A nanobody designed against the nascent polypeptide-associated complex protein of Haloarculaceae

The starting design was a 120-residue nanobody (VHH) that had no well-defined position on its target, the nascent polypeptide-associated complex protein from Haloarculaceae. No affinity was measured for any design, and all structures and outcomes described here are computed predictions.

Target sequence: MPTVEKTEGGRVTVRGIGEFGLGDQVEVSKDDAAYLCDERADFERVDDAAEEDGASDEANPPFDPSASTVDEIEAALEETNHHPVALQALLDAEKDGKNRDTAVEAIEAALSEED

Starting nanobody sequence: QVQLQESGGGLVQAGGSLRLSCAASGSISSYYNSGWYRQAPGKQRELVAAIDSGGGTNYANSVKGRFTISRDNAANTVYLQMNSLKPEDTAVYYCNVSEYDPPGYDVMYWGQGTQVTVSS

Co-folded model of the target and the binder:
């Protein structure tokens, strides 16, 4: 079950889920987390990336590749050992963004090194 | 995304009066329901008065005839006029606002509370 945190605003009661003050963390159903985090602005998911993949923020790319040059992407891939899930997320983000052939090739090469 | 600010609390002698205000800000439906709750030390939070979007009111038996809830929709403000106060009315008073948030949740927002102390 996902864990969510109330990150903004005052105390709120959501009937069927619970009562939350600022900073409270609660395990909720996947559907309730979607409502609280995606429909509302005052909750965020916690522990999604850190618990599931063994490295922080691995469900999202480790950085936004569209803000980086290809050389910067290559340097980041060499500097830090990234979990394969993070590399796939980075690849997907590049393809959805600038979709540069050289950046895609660099990320794919990093993925194949995880043999 | 709704914020509530209570005001009007304080120290008053028994038999006196106070008027609490609850100003709502942020993104709130014009059809919200509201109420005042109170919590004394060591006790559970209890409903004092409620007012629905159509102006219908409801009161706890302990405050009927002494307290009046009202609303000013233009100001998004709910009031609690408290008359003939007793020491037993001493508590932190919380306002609340509730609304239905499609796709299907009833949501209640709470203020931080204002202290009312009635001395004998």

Residues are numbered sequentially along each chain, not by an antibody scheme. Each design was made from the best design so far, initially the starting nanobody, and compared with it.

The first design combined N58->E in the binder's CDR2 loop with P103->H in its CDR3 loop, and it ranked about level with the start. One mutation added a negative charge, and the other replaced a rigid proline with a residue able to form side-chain hydrogen bonds. The nanobody still could not be placed reliably on the target, and the pair was not kept.

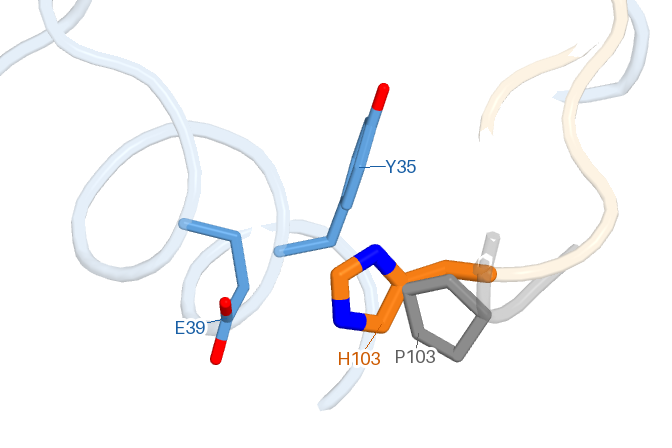
P103->H in the binder near target Y35 and E39, with the old side chain in gray, the new one in orange and the target's residues in blue. Dashes in these pictures mark polar contacts in a single prediction; the text goes by what most predictions agree on, which may be fewer bonds.

N58->E on its own left predicted affinity essentially unchanged. Exchanging a neutral amide for a longer, acidic side chain in CDR2 did not produce a defined complex, so neither residue could be assigned a partner on the target. N58 was retained.

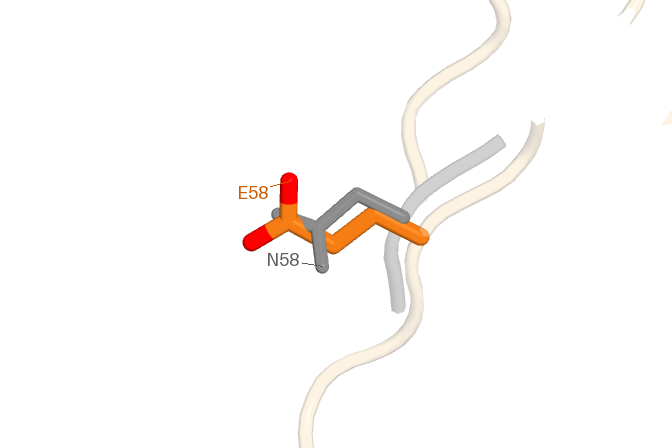
N58->E in the binder, with no target residue close enough to be drawn.

G56->I, also in CDR2, brought neither a predicted gain nor a loss. Isoleucine adds hydrophobic bulk and restricts a backbone that glycine leaves flexible, but the binding mode was as uncertain afterwards as before. The mutation was set aside.

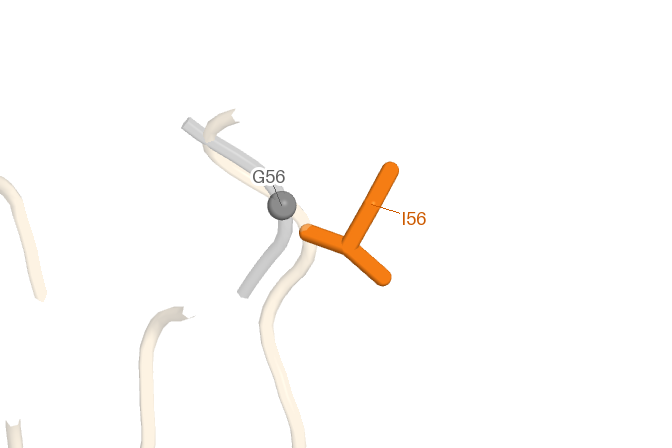
G56->I in the binder, with no target residue within drawing range.

With V107->K in CDR3, the nanobody was expected to be a weaker binder, and the valine stayed. A compact hydrophobic side chain had become a long, positively charged one. The position may prefer a nonpolar residue, although neither version was docked firmly enough for contacts to support that inference.

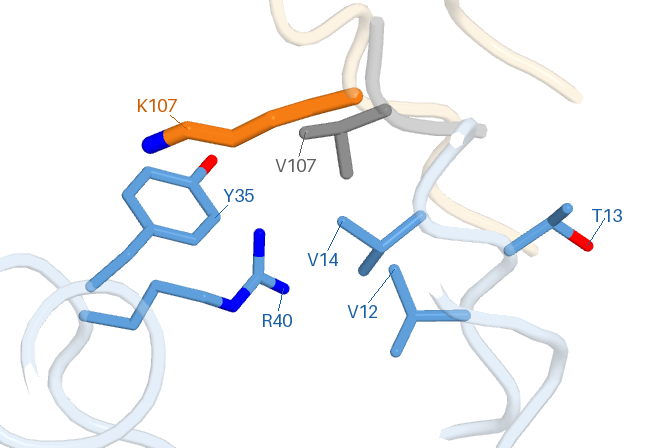
V107->K in the binder, shown with target V12, T13, V14, Y35 and R40.

The next design carried Y109->H in CDR3 and came out even with the start. Histidine preserves an aromatic ring but is smaller and more polar than tyrosine. No dependable interface emerged with either ring, and the mutation was dropped.

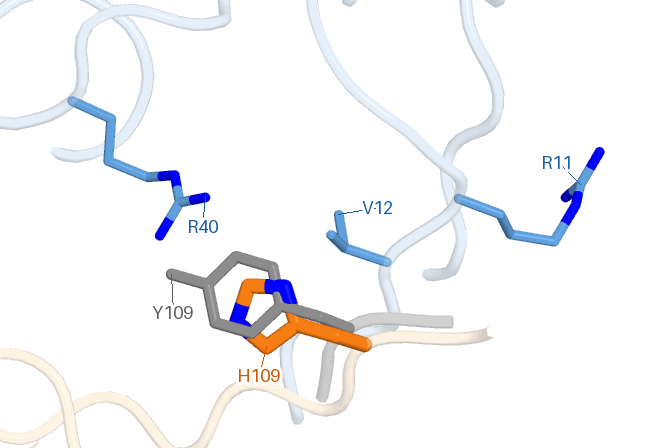
Y109->H in the binder, shown with target R11, V12 and R40.

When D101->V and M108->N were made together in CDR3, predicted affinity fell. The first replaced an acidic group with a hydrophobic one, and the second replaced a flexible nonpolar chain with a short amide. There were no trustworthy contacts to explain the loss, which could not be assigned to either mutation alone. Both were discarded.

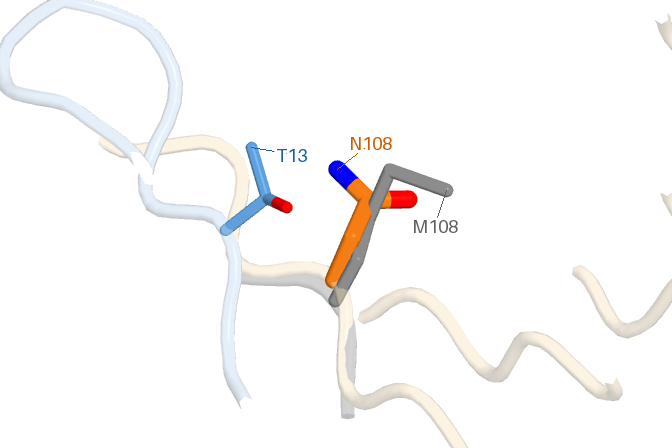
M108->N in the binder, shown with target T13.

Y105->R in CDR3 made no appreciable difference to the ranking. Trading an aromatic ring for a positive charge is a substantial chemical change, but with the nanobody's position unresolved in both cases, the tie said little about what the target prefers there. Y105 remained.

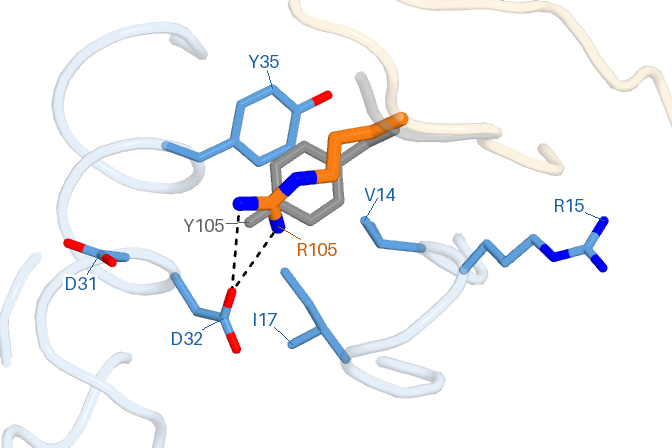
Y105->R in the binder, shown with target V14, R15, I17, D31, D32 and Y35.

A design with Y109->L was expected to bind about as well as the start. Leucine kept the hydrophobic character of this CDR3 position while removing the ring and its hydroxyl. Like histidine before it, it did not settle the nanobody on a site and was not adopted.

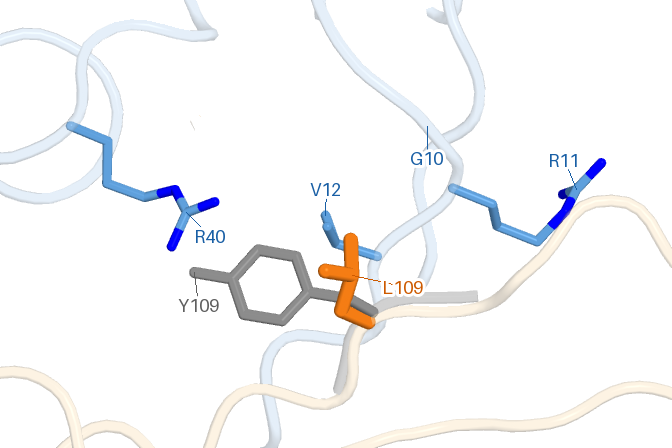
Y109->L in the binder, shown with target G10, R11, V12 and R40.

M108->D left the prediction about where it had been. A short acidic side chain in place of methionine gave no clearer picture of the complex, and the starting nanobody remained the best design so far.

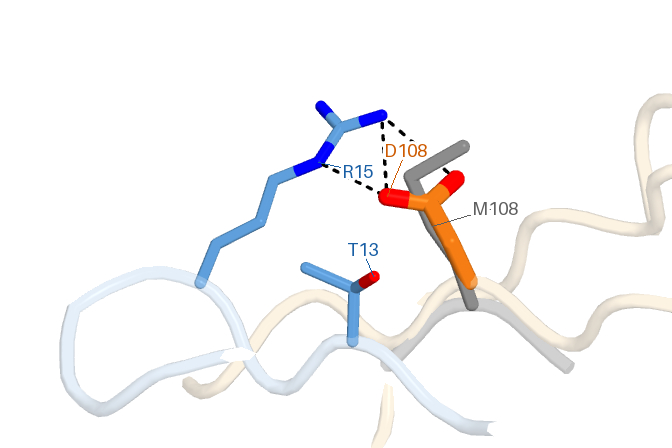
M108->D in the binder, shown with target T13 and R15.

The combination of S98->A and P103->H, both in CDR3, produced a large predicted gain and became the best design so far. The nanobody now took up a defined position on the target. Binder H103 lay against the helix residues Y35 and E39 of the target and formed a hydrogen bond with E39. Histidine suits such a site because its flat ring can rest on a tyrosine while a ring nitrogen donates a hydrogen bond to a carboxylate.

Binder A98 made no persistent contact with the target, but it could not be dismissed. P103->H had brought no gain when paired with N58->E, which suggested that histidine was not sufficient and that alanine might help by shaping the base of the loop. S98->A was never tested alone, so the credit belonged to the pair, and both were carried forward.

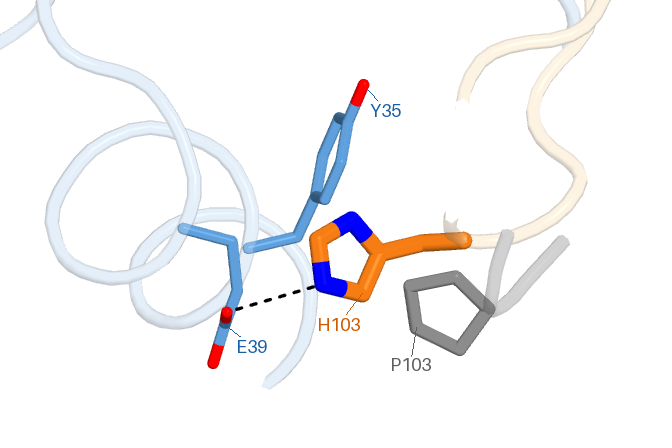
P103->H in the binder, shown with target Y35 and E39.

On this new background, H103->D ranked far lower. The histidine had touched target Y35 and E39, whereas with aspartate the whole nanobody lost its defined position. A likely explanation is that aspartate offered no ring to Y35 and placed a negative charge beside E39, turning a hydrogen bond into a repulsion. H103 was kept.

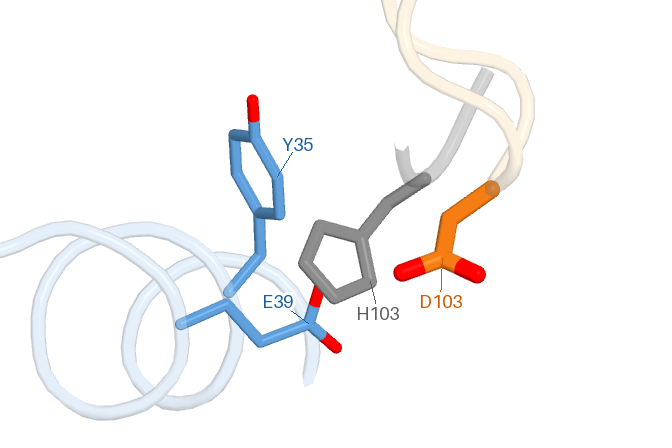
H103->D in the binder, shown with target Y35 and E39.

Y105->L together with D106->Y came out behind in the prediction. Binder Y105 had rested on a hydrophobic patch formed by target V14, I17 and Y35, and the smaller leucine reached V14 and Y35 but not I17. At binder position 106, tyrosine preserved the backbone hydrogen bond and close contact with target R15 but could not reproduce the aspartate's salt bridge to it. A new hydrogen bond from binder Y100 to R15 evidently did not compensate. Poorer coverage of the patch, the missing charge pair or both could account for the loss, and neither mutation was retained.

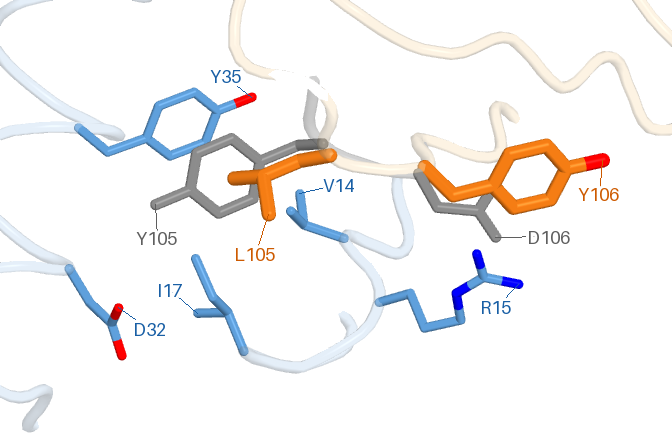
Y105->L and D106->Y in the binder, shown with target V14, R15, I17, D32 and Y35.

With H103->R and Y105->Q, predicted affinity fell sharply, and the pair was rejected. The complex was no longer well defined once both rings that had met target Y35 were gone. Arginine could in principle pair with target E39, but it is longer and more flexible than histidine, and polar glutamine is a poor match for target V14 and I17. The result pointed to the value of the two rings without showing which mattered more.

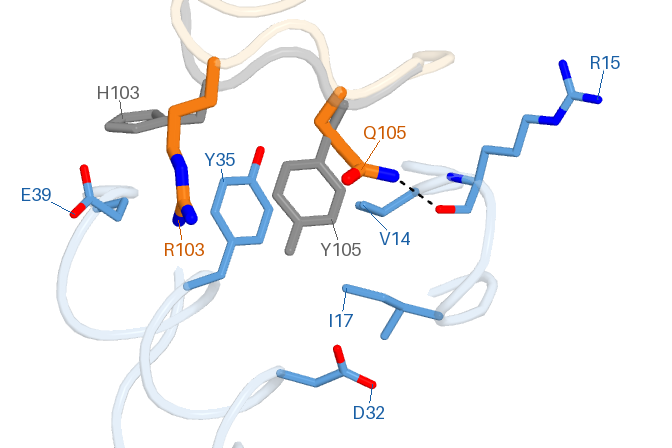
H103->R and Y105->Q in the binder, shown with target V14, R15, I17, D32, Y35 and E39.

S34->L in CDR1 gave a design that was expected to be a stronger binder, and it became the best design so far. Neither serine nor leucine touched the target consistently, so the contacts did not explain the gain. The larger hydrophobic side chain may have filled space within the nanobody and steadied its binding loops. L34 was carried forward with A98 and H103.

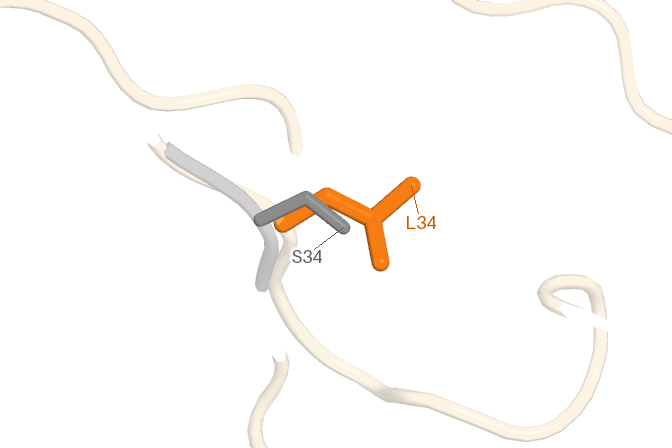
S34->L in the binder, with no target residue near enough to be drawn.

G56->I was then tried on this background, where it ranked about the same as the best design so far. Neither glycine nor isoleucine had a lasting partner on the target, which suggested that this part of CDR2 lay outside the interface and that the added hydrophobic surface had nothing to engage. G56 stayed.

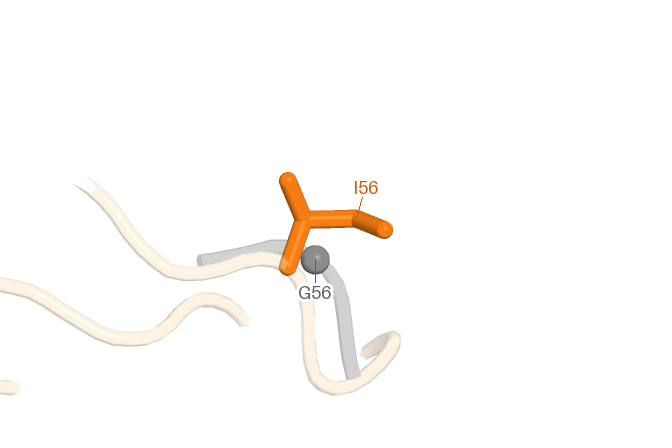
G56->I in the binder, with no target residue close enough to appear.

I28->L in CDR1 had no clear effect on predicted affinity and was not kept. The two side chains are hydrophobic isomers that differ in where they branch, and neither was in regular contact with the target. A tie was consistent with so conservative a change away from the interface.

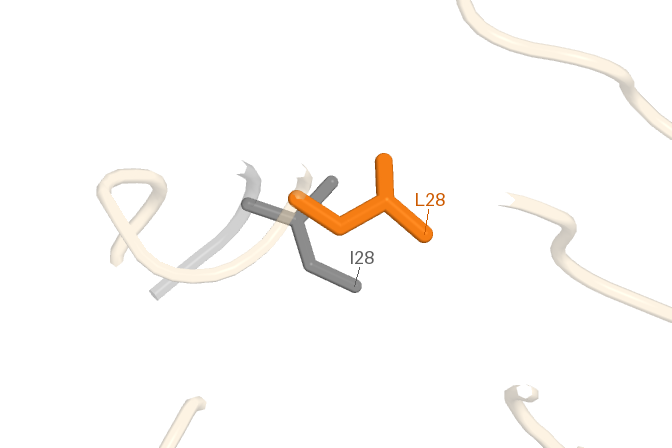
I28->L in the binder, with no target residue close enough to be shown.

M108->T in CDR3 raised predicted affinity and was adopted. Methionine and threonine both formed a backbone-to-backbone hydrogen bond with target T13, a strand residue, so the local contact was unchanged. Threonine is branched at its β-carbon and favors an extended backbone, which may have supported pairing with that strand. Aspartate and asparagine lack this preference and had brought no gain here, although both were tried before the complex was defined and asparagine only alongside another mutation. Binder Q1 also gained a contact with target D42, which may have contributed.

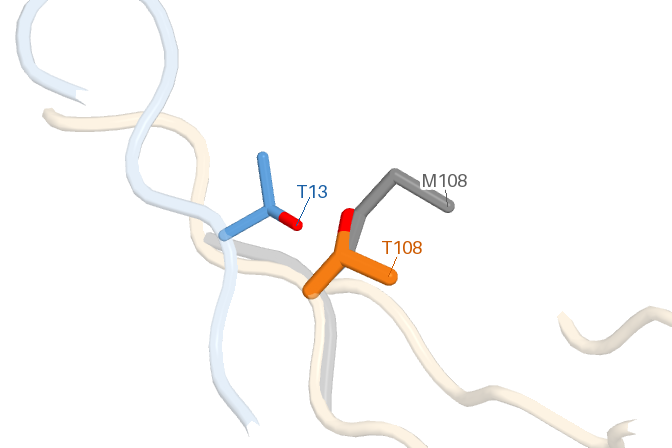
M108->T in the binder, shown with target T13.

This last design was the best overall. It carried S34->L, S98->A, P103->H and M108->T and ranked far higher than the start, although its interface was predicted with only moderate confidence.

Final nanobody sequence: QVQLQESGGGLVQAGGSLRLSCAASGSISSYYNLGWYRQAPGKQRELVAAIDSGGGTNYANSVKGRFTISRDNAANTVYLQMNSLKPEDTAVYYCNVAEYDPHGYDVTYWGQGTQVTVSS

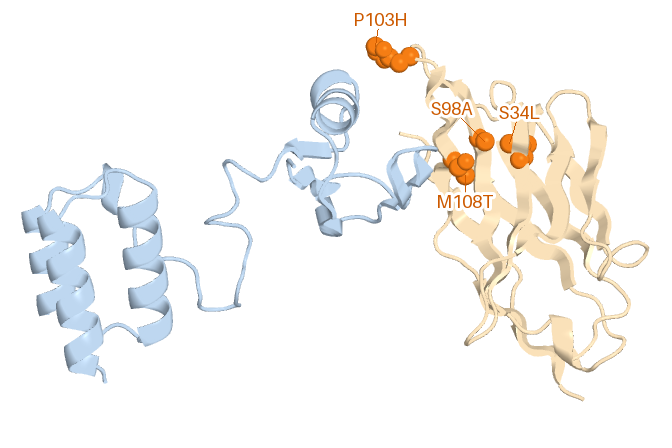
The whole final complex, with the target in pale blue, the binder in pale orange and the side chains that differ from the start as orange spheres.

Taken together, the predictions favored a binder that laid CDR3 and the adjoining framework along target residues R11 to R15. Binder D106, T108 and W110 formed backbone hydrogen bonds with target R15, T13 and R11, respectively, and a strand-forming residue appeared to suit position 108. Hydrophobic side chains accompanied this pairing, with binder V107 against target V14 and binder Y109 and W110 against target V12. W110 also formed a hydrogen bond with target T13. Elsewhere in the framework, binder Q1 touched target D42, and binder R45 made a salt bridge with target E19 while lying near the like charge of target R11.

At the target's helix and the neighboring patch, the predictions favored histidine at binder position 103 to meet Y35 and E39, and tyrosine at 105 to span V14, I17 and Y35. Aspartates flanked these rings, with binder D101 hydrogen-bonded to target Y35 and binder D106 paired with the charge of target R15. Leucine at 34 and alanine at 98 belonged to the favored design without steadily touching the target. The clearest thing to avoid was an acidic residue at 103. The predictions also disfavored replacing both rings with polar or charged side chains, and shrinking 105 while removing the charge at 106. On weaker structural evidence, they argued against lysine at 107 and against valine at 101 combined with asparagine at 108.